# Side-chain replacements in a nanobody against an Acinetobacter regulator

The target was a helix-turn-helix transcriptional regulator from Acinetobacter, possibly a single domain of the full protein. Its modelled binding site spanned several helices, their adjoining loops and short strands.

Target sequence: MVICKLPILLAERKMRVADLIRGTGINKTTLHKLYNGELTRIDLETIDRICDYLDVQVGDLFVFEKDNKEQSVSK

Starting nanobody: QLQLVESGGGLVQAGGSLRLSCTASGSTHIMGWFRQGPGKEREFVAVIYLSNGRIYYVDSVKGRFTISRDNAKNTLYLQMNSLKSEDTAVYYCAADDVDDDDPEMYWGKGTRVTVSS

Computed backbone of the complex, before any changes:
């Protein structure tokens, strides 16, 4: 499963999603869905903007968990 | 405002277990746990995305800690097994409020966990 760590990164920086919207210019709906774990598609440019603004790598923003202990691989 | 109330902290010997609870006053998209050890910055422990059930743990607790929840009570649990002295910290529940127009994380007051050797 792909997991977005955006809520963790913002919490660590004491930032709101609105601060990220303002700093990156990314569409509000896109960032809200990404934050809520509801986004299913993302442009590489969007990833570029987030990583540049937060000063992180792609692997800090997204992780893939092959085995999620109490869960099947199909969801 | 969303309120979060933690409980279940205490003193436990190394190798022991504790279960933390966090009750939210409203609906959330995300709930999780952070902790702050003595002289350290607050660090991420675990998170669950409630819309799809995806769970992520920090590497240092994988295989030892398990998130679960009781949807009827808006309560998140953290089962902590095989506790180590480095797990000593104040544990904070964190969550968003689905009713917020601008998402942000809200924090509980924390519950203290002390692991003695």
């Amino acid at each position: 499963m792909v997991i977005c760590k955006l809520p963790i990164l913002l919490a660590e920086r004491k930032m709101r999603v609105a601060d990220l919207i303002r700093g990156t210019g990314i569409n509000k709906t896109t960032l809200h869905k990404l934050y809520n774990g509801e986004l299913t598609r993302i442009d590489l440019e969007t990833i570029d903007r987030i990583c540049d603004y937060l000063d992180v790598q792609v692997g800090d923003l997204f992780v893939f968990e092959k085995d999620n202990k109490e869960q099947s691989v199909s969801k | 405002q969303l309120q979060l109330v933690e409980s279940g902290g205490g003193l436990v010997q190394a190798g022991g277990s504790l279960r933390l609870s966090c009750t939210a006053s409203g609906s959330t998209h995300i709930m999780g746990w952070f902790r702050q050890g003595p002289g350290k910055e607050r660090e991420f422990v675990a998170v669950i995305y409630l819309s799809n059930g995806r769970i992520y743990y920090v590497d240092s607790v994988k295989g030892r800690f398990t998130i679960s929840r009781d949807n009827a009570k808006n309560t998140l649990y953290l089962q902590m097994n095989s506790l180590k002295s480095e797990d000593t910290a104040v544990y904070y529940c964190a969550a968003d409020d689905v009713d917020d127009d601008d998402p942000e994380m809200y924090w509980g007051k924390g519950t203290r966990v002390t692991v003695s050797s």

Every verdict on binding here came from scoring predicted structures, so neither structures nor outcomes were measured. Residues were numbered sequentially along each chain, without an antibody numbering scheme. Each mutant was compared with the parent sequence, meaning the best design up to that point.

## Around the target's N-terminal strand

The first mutant combined Y to S at position 49 with D to L at position 96. Binder Y49 had rested against target I3, P7, N36 and G37 and hydrogen-bonded to the C4 backbone, while D96 had grazed target Y35 and N36. Applied to this binder, the pair was predicted to be highly detrimental to binding. No reliable complex emerged. Losing a well-surrounded aromatic ring was a plausible cause, though the two effects could not be separated.

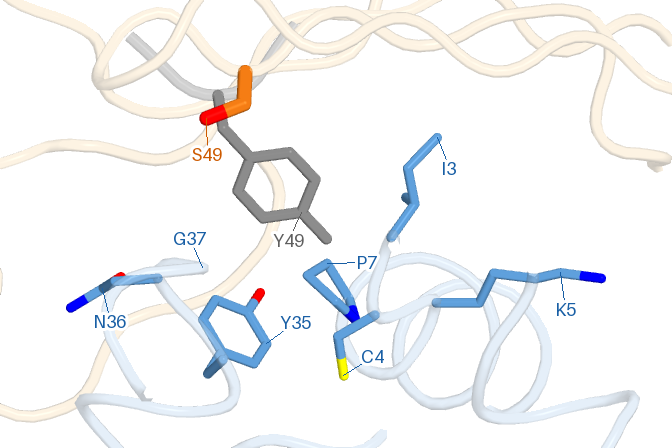
Y to S at position 49, with the old side chain gray, the new one orange and target residues, including I3, P7 and N36, blue. The close-ups each come from a single predicted structure, whose polar contacts are dashed; the text follows the consensus of the predictions, so the two can differ.

G to D at position 53 replaced a glycine that had only brushed target Q71. In the model, this variant bound about as well as the parent sequence. The aspartate just reached target N68 and K69, probably too lightly to matter.

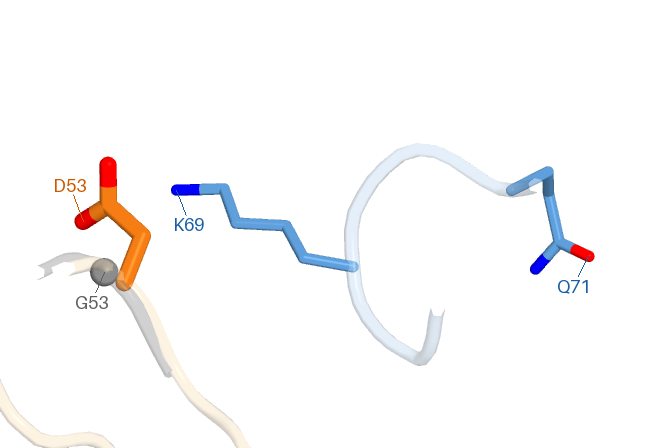
G to D at position 53, beside target K69 and Q71.

Y to R at position 56 exchanged a ring that had lain against target I3, K5, V63 and E65. The mutant was expected to show far weaker binding than the parent sequence. It could not be placed with confidence, suggesting that flexible, charged arginine was a poor substitute for a ring between hydrophobic side chains and a lysine.

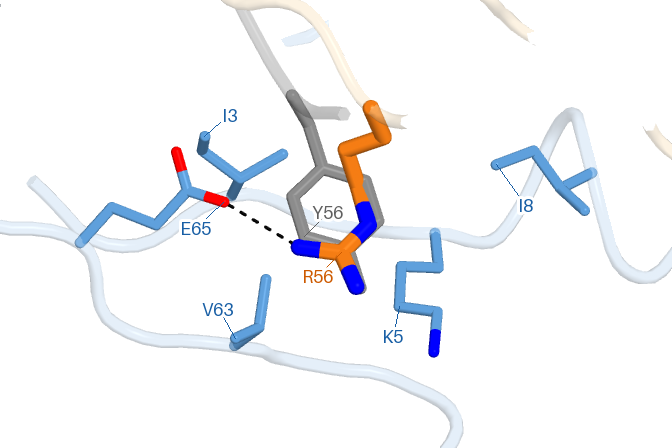
Y to R at position 56, among target I3, K5, V63 and E65.

The next mutant paired R to E at position 54 with E to I at position 104. Binder R54 had touched target M1 and I3 and bonded to the V2 backbone, while E104 had formed a salt bridge with target R16. Together, the replacements seemed not to matter for predicted binding. Binder E54 met target M1, I3 and K69, and I104 still leaned on target R16. Retained packing and shifts in other contacts may have offset the lost polar bonds.

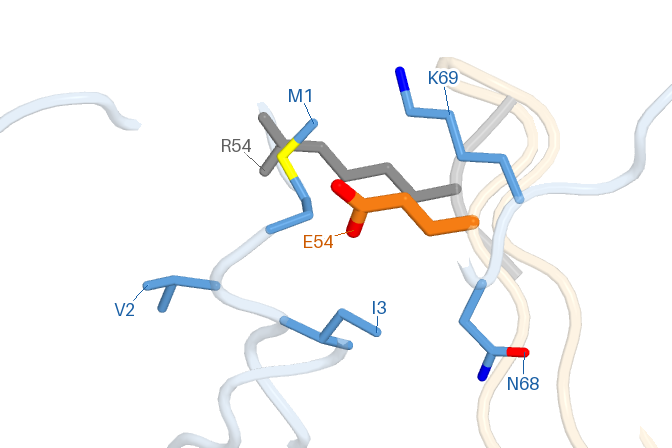
R to E at position 54, near target M1, V2, I3 and K69.

Y to N at both positions 49 and 56 replaced two rings that had shared target I3, the first also reaching P7 and the second V63. With both present, the binder's computed hold loosened greatly. No dependable binding geometry was found, presumably because small polar amides could not cover the same surface.

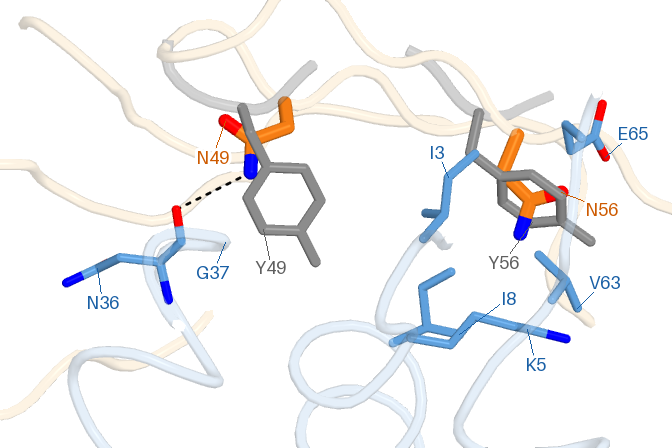
Y to N at positions 49 and 56, with target I3, K5, N36 and V63.

Another mutant of the starting sequence joined I to V at position 30 with Y to W at position 49. Binder I30 had contacted target P7 and Y35, close to the patch under the binder's Y49. Modelled in complex with the target, this variant was seemingly a far stronger binder, and it became the parent sequence. Binder V30 kept both partners. W49 covered target I3, C4, P7, N36 and G37, hydrogen-bonding to the backbone of Y35 instead of C4. Binder V47 and D96 also settled against target I8 and Y35, respectively. The larger indole may have filled the site better, but neither replacement was tested alone.

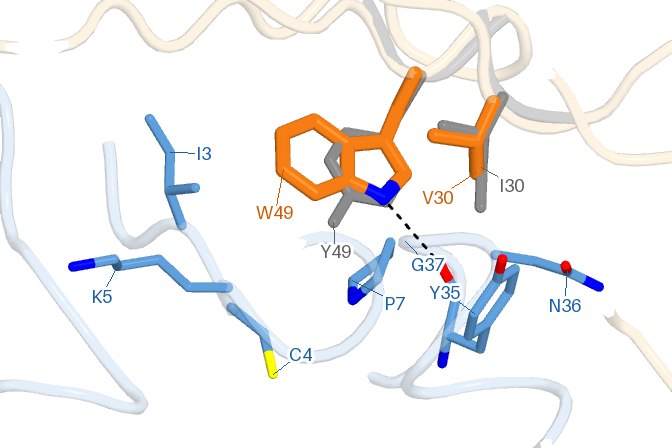
Y to W at position 49 and I to V at position 30, with target I3, C4, P7 and Y35.

## The target's loops and tail

S to F at position 51 came with D to N at position 102. Binder S51 had bonded to the target's N36 backbone, while D102 had made a salt bridge with target R16 and a hydrogen bond to the A18 backbone. The combination was predicted to be neutral for binding. F51 lay against target E38, and N102 kept the packing and hydrogen bond of the aspartate, which perhaps made the charge dispensable.

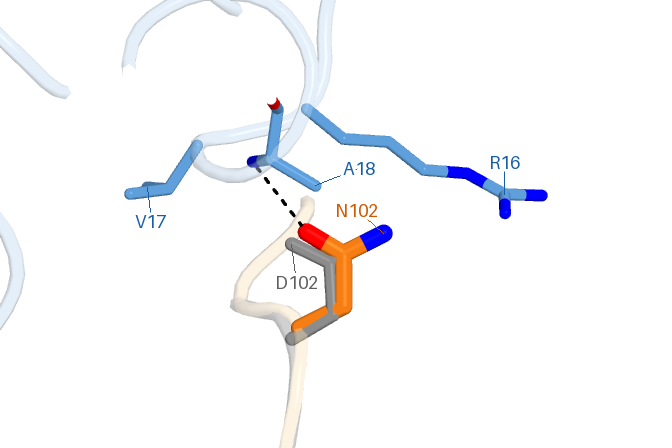
D to N at position 102, beside target R16, V17 and A18.

I to T at position 55 altered a residue that had touched target E70 and bonded through its backbone to target N68. The modelled variant bound about equally well. Threonine only skimmed target I3 and E65, implying that the earlier tail contacts contributed little.

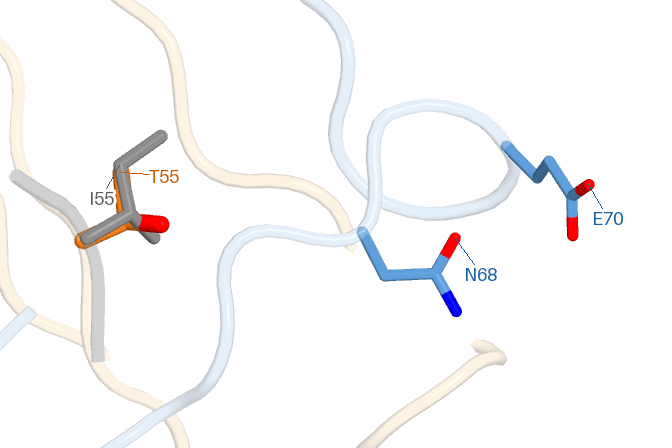
I to T at position 55, near target N68 and E70.

N to Q at position 52 lengthened a residue that had hydrogen-bonded with target G37 and K69. Binding was expected to be on par with the parent sequence. Glutamine bonded to the target backbone at N36 and G37, possibly balancing contacts lost by binder W49 and R54.

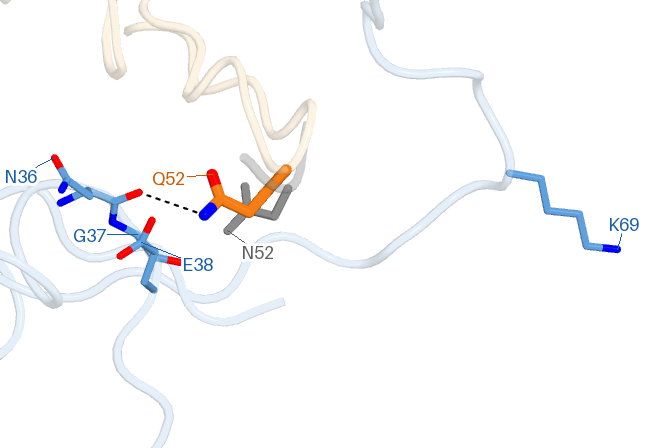
N to Q at position 52, with target N36, G37 and K69.

## Target Y35 and its surroundings

D to L at position 96, now alone, replaced an aspartate lying against target Y35. It seemed to hurt predicted binding. Leucine reached target P7 as well as Y35, but binder H29, W49 and D102 each lost an interaction. The local gain may have disturbed the wider fit.

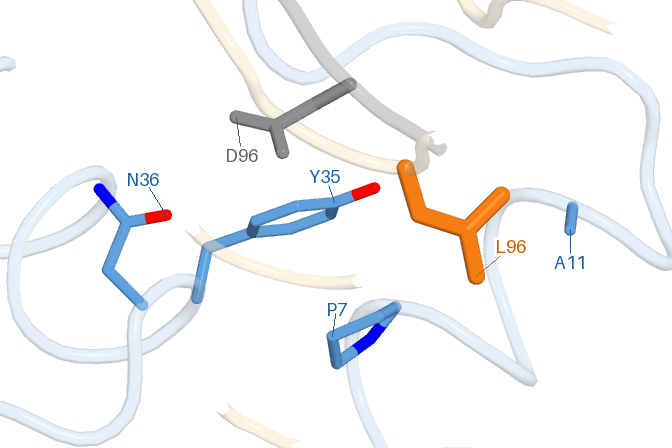
D to L at position 96, near target P7 and Y35.

S to R at position 51 removed the hydroxyl that had bonded to the target's N36 backbone. With arginine present, the computed grip held steady. A salt bridge formed with target E38, perhaps offset by lost hydrogen bonds, including that from binder H29 to target N36.

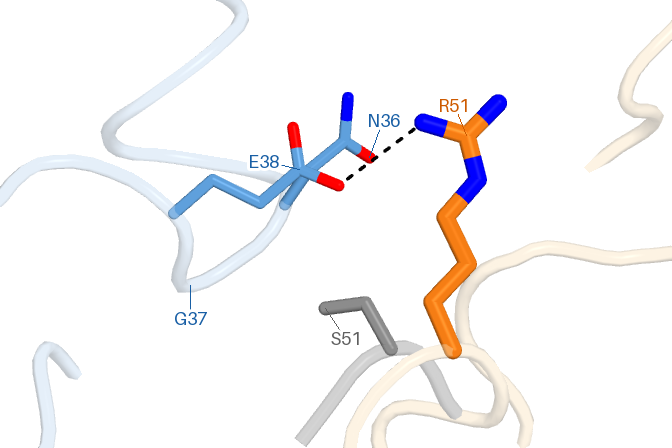
S to R at position 51, beside target N36, G37 and E38.

G to E at position 53 changed a residue in glancing contact with target K69 and E70. In the modelled complex, the mutant was seemingly no different as a binder. Glutamate found no lasting partner, consistent with a position at the rim.

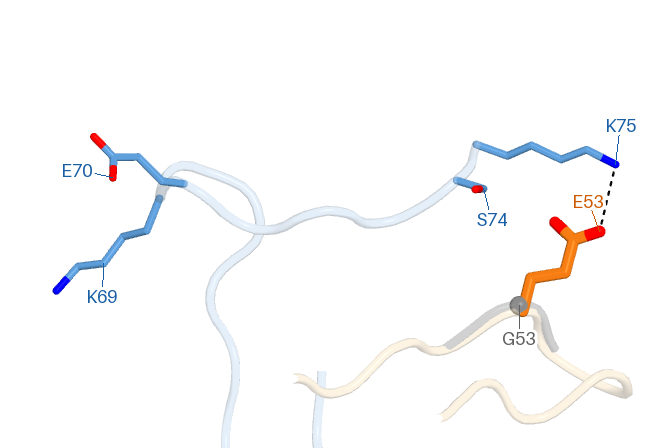
G to E at position 53, with target K69, E70, S74 and K75.

H to F at position 29 accompanied V to A at position 30. Binder H29 had touched and hydrogen-bonded to target N36, and V30 had sat against target P7 and Y35. These replacements were predicted to be strongly detrimental to binding. Phenylalanine still met target N36 without the bond, alanine made no stable contact, and binder W49 slipped from target C4 and G37. Alanine was probably too short, although phenylalanine could have shared the blame.

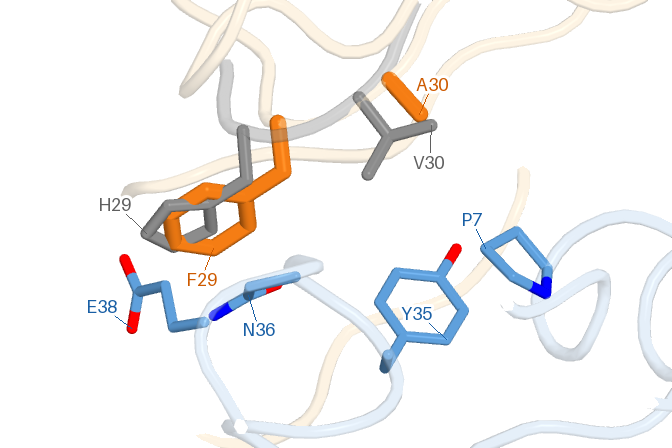
H to F at position 29 and V to A at position 30, with target P7, Y35 and N36.

P to L at position 103 replaced a proline that had nestled among target V17, H32 and Y35, with a backbone hydrogen bond to V17. This variant bound better in the prediction and became the parent sequence. Leucine kept those neighbours without the bond, while binder D101 gained a salt bridge with target K28 and S51 reached target E38. Binder H29 and W49 lost some interactions, but a larger hydrophobic side chain on a freer backbone may have seated the loop better.

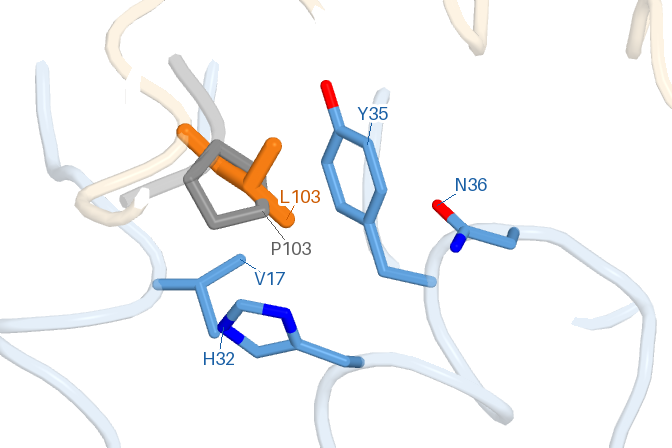
P to L at position 103, among target V17, H32 and Y35.

H to L at position 29 was combined with S to Y at position 51. Both old residues had contacted target N36, and the serine had also touched E38. Predicted binding stayed level with the parent sequence. L29 rested on target N36, Y51 rested on target E38, and binder D96 gained a hydrogen bond to target Y35. Both replaced positions apparently accepted varied side chains.

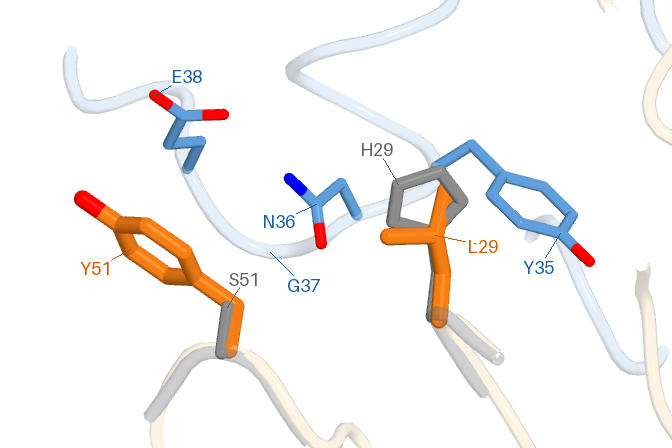
S to Y at position 51 and H to L at position 29, near target N36 and E38.

D to V at position 96 exchanged the aspartate beside target Y35 for a branched hydrophobic residue. The replacement appeared to harm computed binding. Valine still touched that tyrosine, and the few changes elsewhere did not clearly explain the result. Taken with leucine, it suggested that this position suited a polar or charged residue.

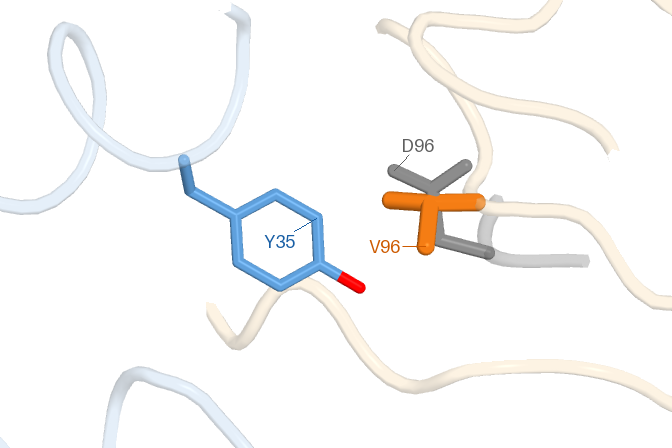
D to V at position 96, beside target Y35.

## The interface as a whole

The best design carried I to V at position 30, Y to W at position 49 and P to L at position 103. It was predicted to bind far better than the start, with a confidently modelled interface.

Final sequence: QLQLVESGGGLVQAGGSLRLSCTASGSTHVMGWFRQGPGKEREFVAVIWLSNGRIYYVDSVKGRFTISRDNAKNTLYLQMNSLKSEDTAVYYCAADDVDDDDLEMYWGKGTRVTVSS

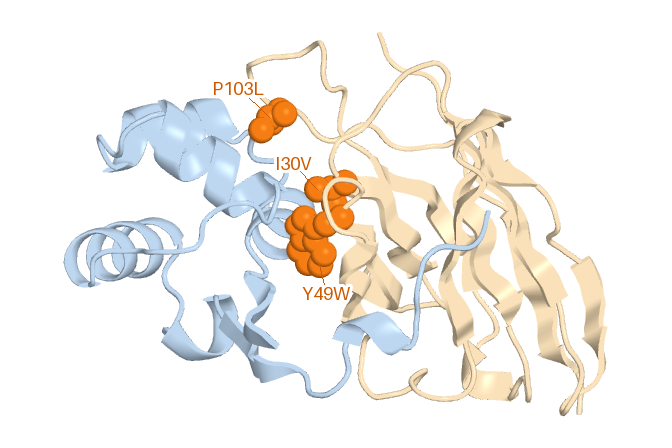
The final complex, with the target pale blue, the binder pale orange and side chains differing from the start as orange spheres.

The predictions favored large aromatics at binder positions 49 and 56: tryptophan over target I3, P7 and N36, and tyrosine against target I3, K5 and V63. Around target Y35, they favored a branched hydrophobic residue at binder position 30, leucine at 103 and aspartate at 96. Binder positions 51 to 55, 102 and 104 tolerated the replacements tried, without clear gain. The choices to avoid were arginine at 56, aliphatic residues at 96 and, judging from paired replacements, small polar residues at 49 or 56 and alanine at 30.